# Designing a nanobody against Vibrio breoganii HPr

The target is the phosphocarrier protein HPr from Vibrio breoganii.

Target sequence: MKKFQDVVIGDANGLHTRPAAKLAKKASEFKSDITLFYRDGSANAKNLKDIVDLRVQGNATVALSAEGPDSEQALTDLRDLLKEA

Starting nanobody: QVQLVESGGGLVRPGGSLRLSCAASGSISRFSAMGWYRQAPGKQRELVARIFGKDTTEYADSVKGRFTISRDNAKNAVYLQMNSLKPEDTAVYYCNARRFTPEDLEYWGQGTQVTVSS

Every structure and binding outcome here comes from computation rather than experimental measurement.

## Step 1: T56V and T101G

Mutating the nanobody with T56V and T101G (numbered sequentially along the chain) gives a far better predicted binder. In CDR2, V56 lies against target F4 and F37 as the threonine did, and a methyl in place of a hydroxyl plausibly suits those rings. In CDR3, T101 rested on target R39, whereas G101 forms a backbone hydrogen bond with target T61.

Nearby contacts shift, and the salt bridge from binder R50 to target D6 is lost. Neither mutation can be credited separately, and both enter the working design.

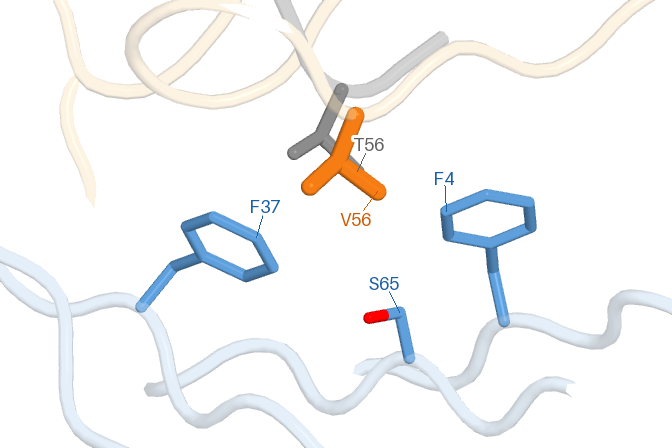
T56V beside target F4, F37 and S65, with the old side chain gray, the new one orange and target residues blue. Here and below, any dashes link polar atoms that lie close in one sampled model; some don't hold up in repeat predictions, and the text doesn't count them.

## Step 2: F100H and D104G

With F100H and D104G in CDR3, predicted affinity decreases sharply. Binder F100 had covered target T61, V62 and A63 while pairing its backbone with target R39, and binder D104 also touched T61. The variant cannot be placed reliably on the target. A more polar ring may fit that patch poorly, or glycine may loosen the loop. Both mutations are dropped.

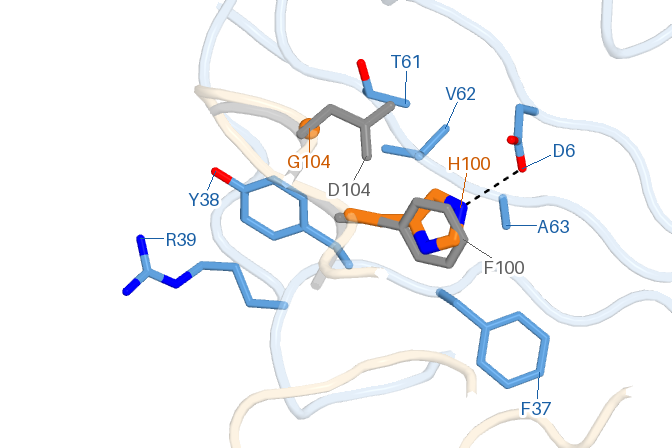
F100H and D104G, with target residues including R39, T61, V62 and A63.

## Step 3: E58Q

E58Q in CDR2 is predicted to diminish binding and is not kept. Glutamine removes the charge but leans on target F4 just as glutamate does, and binder R50 regains its bridge to target D6. These contacts do not explain the decline.

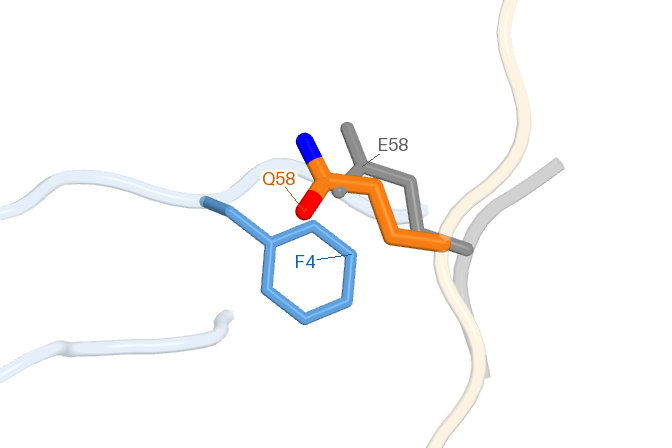
E58Q next to target F4.

## Step 4: R99D

R99D in CDR3 makes a much poorer predicted binder. Binder R99 lies against target R39, so reversing its charge looks attractive on paper. Yet the short aspartate hardly reaches R39. Contact with the long arginine probably outweighs the repulsion, as can happen when flat guanidinium groups stack. R99 stays.

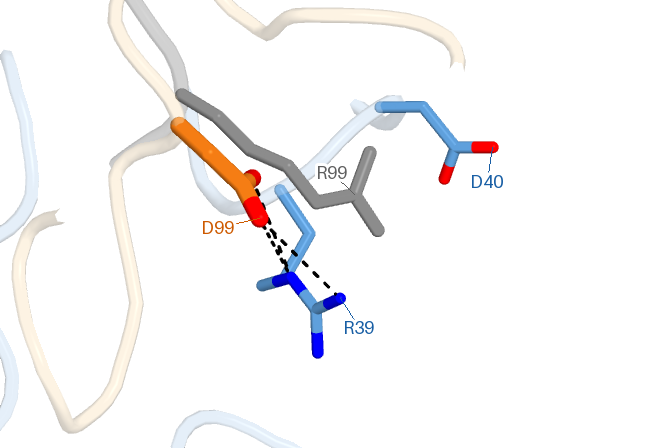
R99D near target R39 and D40.

## Step 5: G101L and D104S

The CDR3 pair G101L and D104S is predicted to be severely damaging. Both original residues met target T61, the glycine through its backbone, and no dependable pose emerges without them. Leucine may crowd the loop or disfavor a bend that glycine allows, though the serine could also contribute. The working design is unchanged.

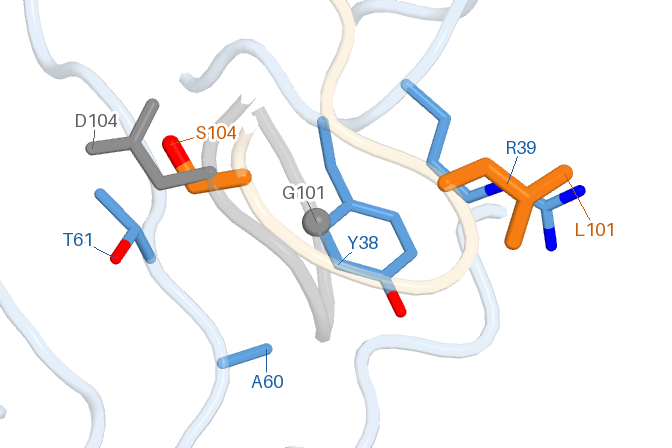
G101L and D104S laid onto the earlier design's pose, with target Y38, R39, A60 and T61.

## Step 6: M34L

M34L in CDR1 is predicted to be tolerated, with binding about level. Neither residue makes a consistent target contact, as expected for a position that usually faces the nanobody core. The mutation is not carried forward.

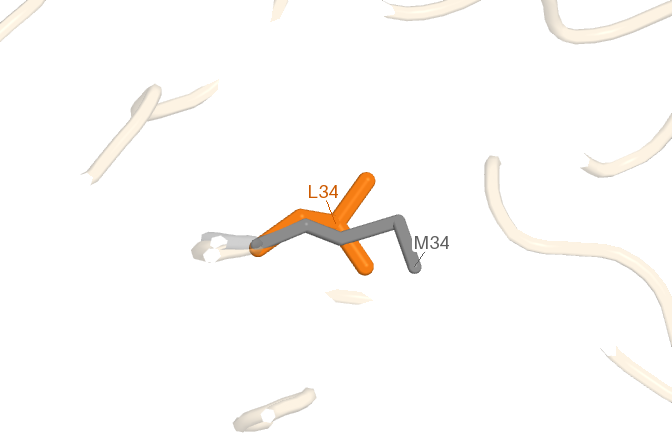
M34L, with no target residue close enough to draw.

## Step 7: F52Y and P102G

Predicted affinity decreases with F52Y in CDR2 and P102G in CDR3. Y52 still sits on target F4 and F37 and adds A63, while G102 only grazes target Y38 and Q57, where proline had packed. The cost could come from losing proline's surface and rigidity or from bringing a hydroxyl to a nonpolar patch. Neither is retained.

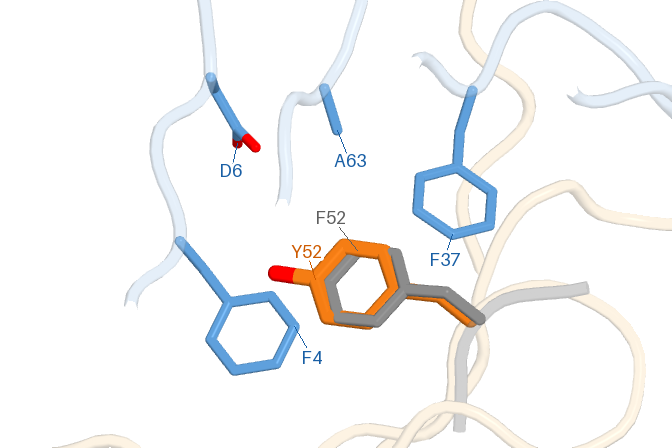
F52Y among target F4, D6, F37 and A63.

## Step 8: F31Y and R99S

Combining F31Y in CDR1 with R99S in CDR3 is predicted to diminish binding greatly. Position 31 only brushes target R39 with either ring, but S99 gives up the arginine's packing against it. The resemblance to step 4 makes position 99 the likelier cause, and the pair is discarded.

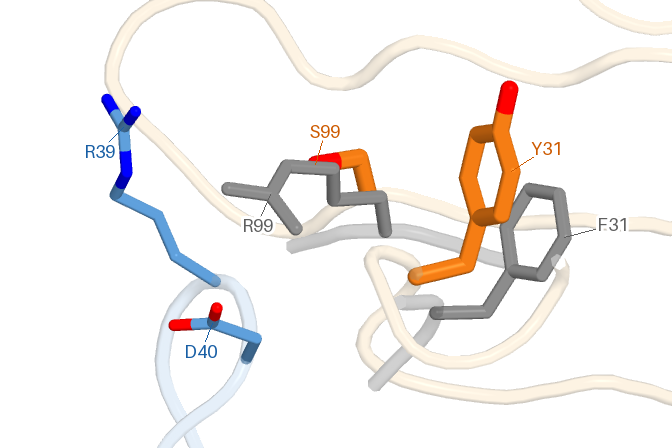
R99S and F31Y near target R39 and D40.

## Step 9: G53P

G53P in CDR2 is predicted to boost binding. Glycine scarcely reached target F37, whereas the proline ring settles against both F37 and target G41. It probably fills spare space and may stiffen the loop.

Binder R50 recovers its bridge to target D6 and binder F100 picks up target Y38, although some CDR3 contacts go, including the bond from G101 to target T61. G53P joins the working design.

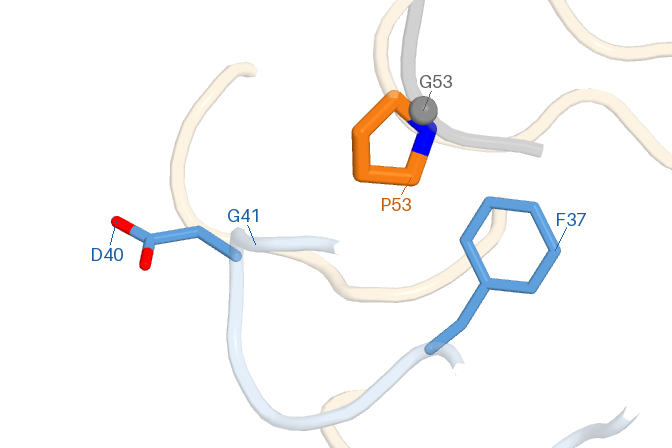
G53P beside target F37, D40 and G41.

## Step 10: S29Y

S29Y in CDR1 yields a far poorer predicted binder and is rejected. Serine only skimmed target D40, and tyrosine finds no lasting partner. However, binder S32 loses its backbone pairing with target R39, and binder F100 leaves target Y38. Despite other gains in CDR3, the bulky ring may disturb how CDR1 sits.

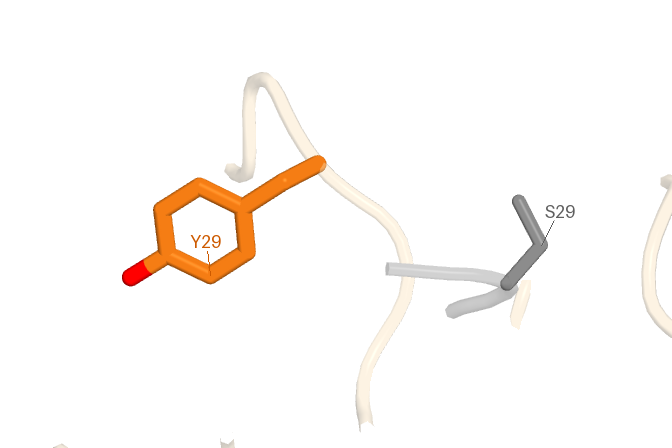
S29Y, with the old binder laid onto the new pose and no target residue near enough to draw.

## Step 11: S32W and E58M

Predicted affinity decreases steeply when S32W in CDR1 accompanies E58M in CDR2. S32 had made two hydrogen bonds to the backbone of target R39, and E58 had touched target F4. The variant has no convincing bound arrangement. Tryptophan is plausibly too large for such a close approach, though its effect is not isolated. Both are set aside.

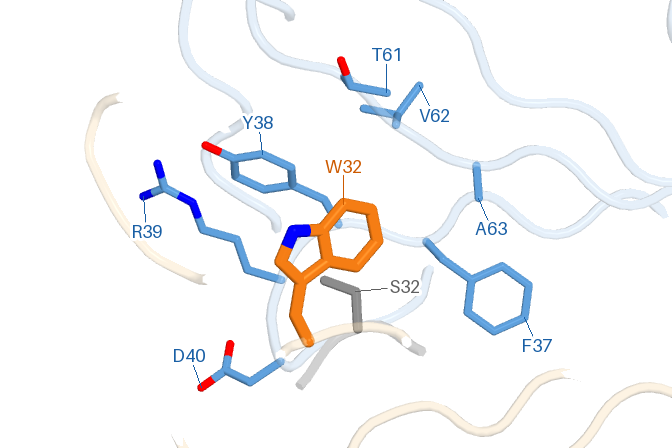
S32W with target F37 through D40 and T61 through A63.

## Step 12: S29D and P102M

S29D in CDR1 and P102M in CDR3 are together predicted to be very damaging. D29 loses serine's faint contact with target D40, perhaps through charge repulsion. M102 keeps proline's contact with target Q57 but cannot constrain the backbone in the same way, and binder F100 slips off target Y38. Either mutation could be responsible, and neither is kept.

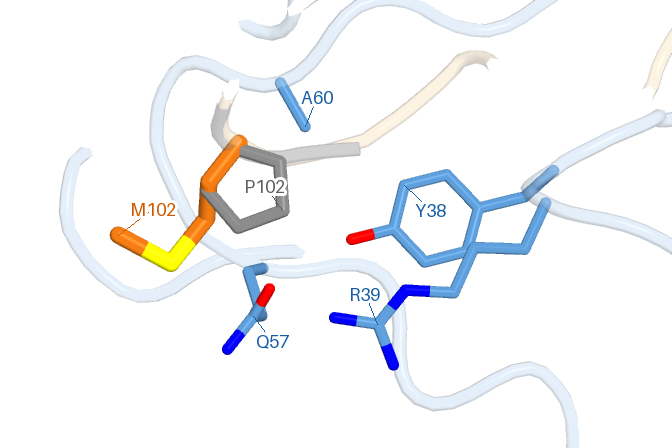
P102M near target Y38, R39, Q57 and A60.

## Step 13: S32L and G101L

The variant carrying S32L in CDR1 and G101L in CDR3 is a much poorer predicted binder. S32 had bonded to the backbone of target R39, while G101 lightly touched target Y38. With two leucines, no reliable pose is found. Steps 5 and 11 ended similarly, suggesting little room at these positions, but each involved two mutations. The small residues stay.

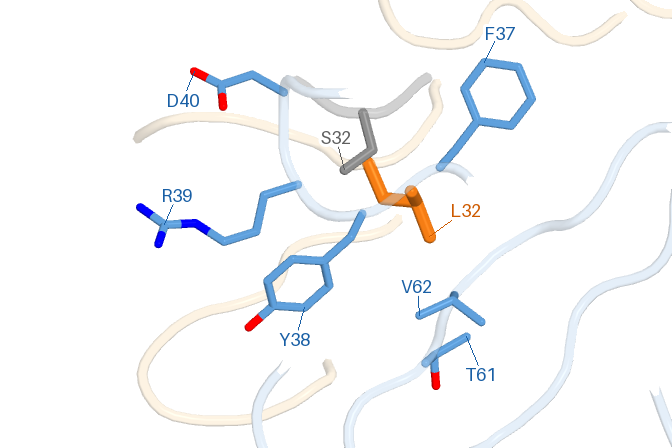
S32L with target F37 through D40, T61 and V62.

## Step 14: F31M and R50A

F31M in CDR1 plus R50A in CDR2 is predicted to diminish binding substantially. Position 31 remains marginal to target R39 and D40. Alanine removes the salt bridge to target D6, and binder F52, P53 and V56 each shed a contact. R50 may therefore help seat CDR2 as well as supply charge. The pair is dropped.

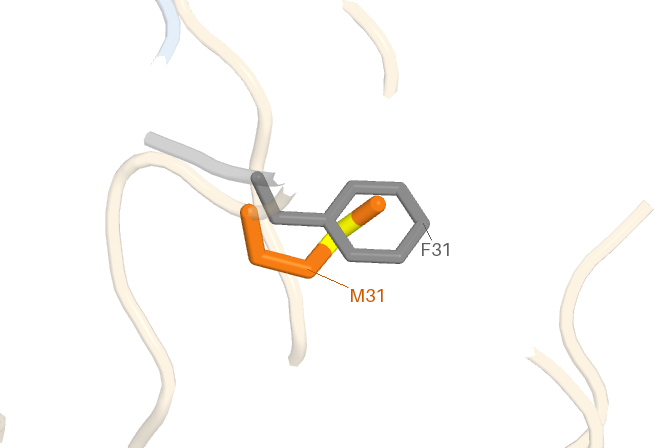
F31M, with no target residue within drawing distance.

## Step 15: E58F and R99D

With E58F in CDR2 and R99D in CDR3, predicted affinity decreases greatly. F58 extends beyond target F4 to K2, K3 and S65, but binder V56 loses F4 and D99 loses target R39. R99D was already costly alone, so the wider aromatic contact apparently fails to compensate. Neither mutation is adopted.

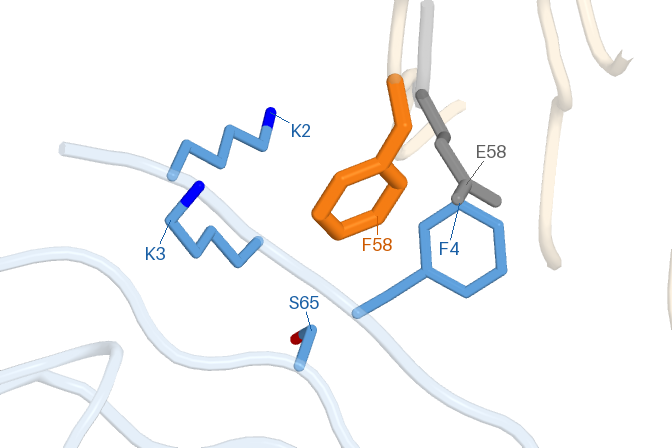
E58F beside target K2, K3, F4 and S65.

## Step 16: R99T and G101D

Introducing R99T and G101D into CDR3 produces a far poorer predicted binder. T99 loses contact with target R39 and D101 packs there instead, while binder S32 loses its backbone pairing with that residue. A nearby acid seems no substitute for the original arrangement, which is retained.

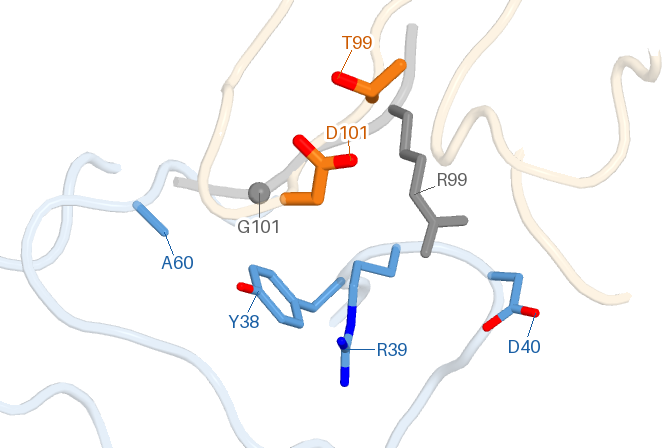
G101D and R99T with target Y38, R39, D40 and A60.

## Step 17: S29R and F100P

S29R in CDR1 with F100P in CDR3 is predicted to be highly damaging. R29, like serine, hardly engages target D40. P100 keeps target Y38 and T61 but loses V62, A63 and the backbone bond to R39. Proline lacks both an aromatic ring and an amide hydrogen, which could explain those losses. Both mutations are left behind.

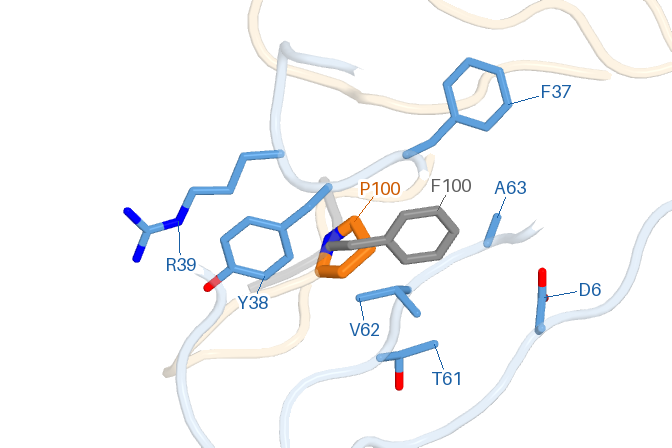
F100P with target residues including Y38, R39, T61, V62 and A63.

## Step 18: E58Q

E58Q, now tried with P53 present, leaves predicted affinity about the same. Either side chain rests on target F4. Set beside step 3, this suggests that the value of the charge depends on the surrounding loop. The working design keeps E58.

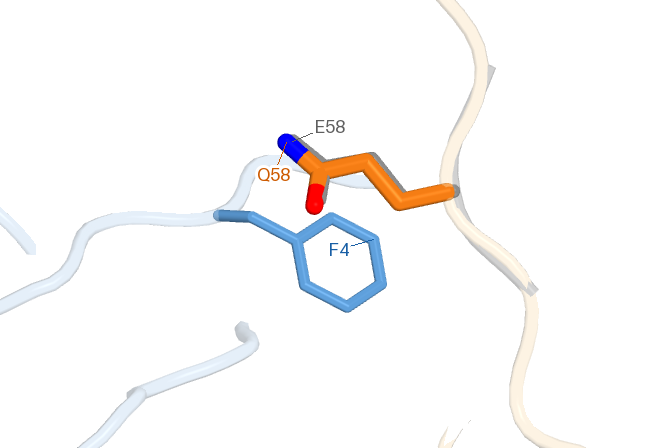
E58Q alongside target F4.

## Step 19: S32N and R50K

S32N in CDR1 and R50K in CDR2 are predicted to diminish binding sharply. N32 still hydrogen bonds to the backbone of target R39, but the pairing between the two backbones is gone. K50 keeps its charge yet makes no bridge to target D6, and CDR2 loses the same contacts as in step 14. Geometry seems to matter even in conservative swaps, and neither is kept.

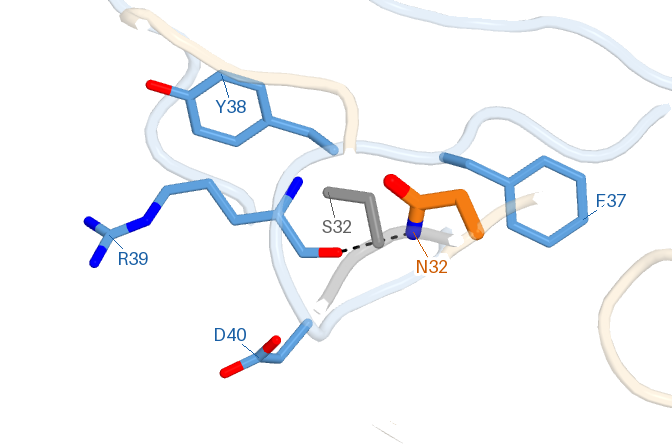
S32N beside target F37, Y38, R39 and D40.

## What this target wants from a binder

The best design carries G53P, T56V and T101G. It is a far better predicted binder than the start, with a confidently modelled interface.

Final sequence: QVQLVESGGGLVRPGGSLRLSCAASGSISRFSAMGWYRQAPGKQRELVARIFPKDVTEYADSVKGRFTISRDNAKNAVYLQMNSLKPEDTAVYYCNARRFGPEDLEYWGQGTQVTVSS

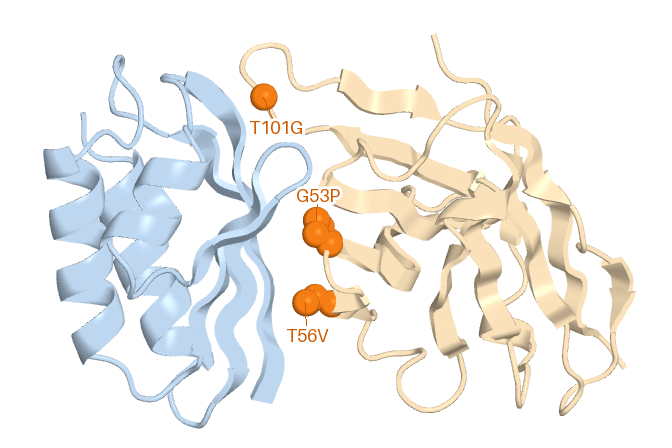
The final complex, with the target pale blue, the binder pale orange and side chains that differ from the start as orange spheres.

The predictions favor a nonpolar CDR2 surface over target F4 and F37, supplied by binder F52, P53 and V56. Beside it, binder R50 reaches target D6 and binder E58 rests on target F4.

Around target R39, they favor a small serine at binder position 32 for backbone hydrogen bonding and a long arginine at 99, despite the like charges. Binder F100 adds another backbone bond and spreads over target Y38, T61, V62 and A63. Glycine at 101 and proline at 102 complete the loop, the latter touching target Q57.

The predictions argue against shortening binder R99, replacing R50 or F100, and enlarging positions 29, 32 or 101. Of these warnings, only those at 99 and 29 rest on single mutations, so the others are less certain. Overall, they favor snug nonpolar packing that preserves the backbone bonds to target R39 over added bulk or charge matching alone.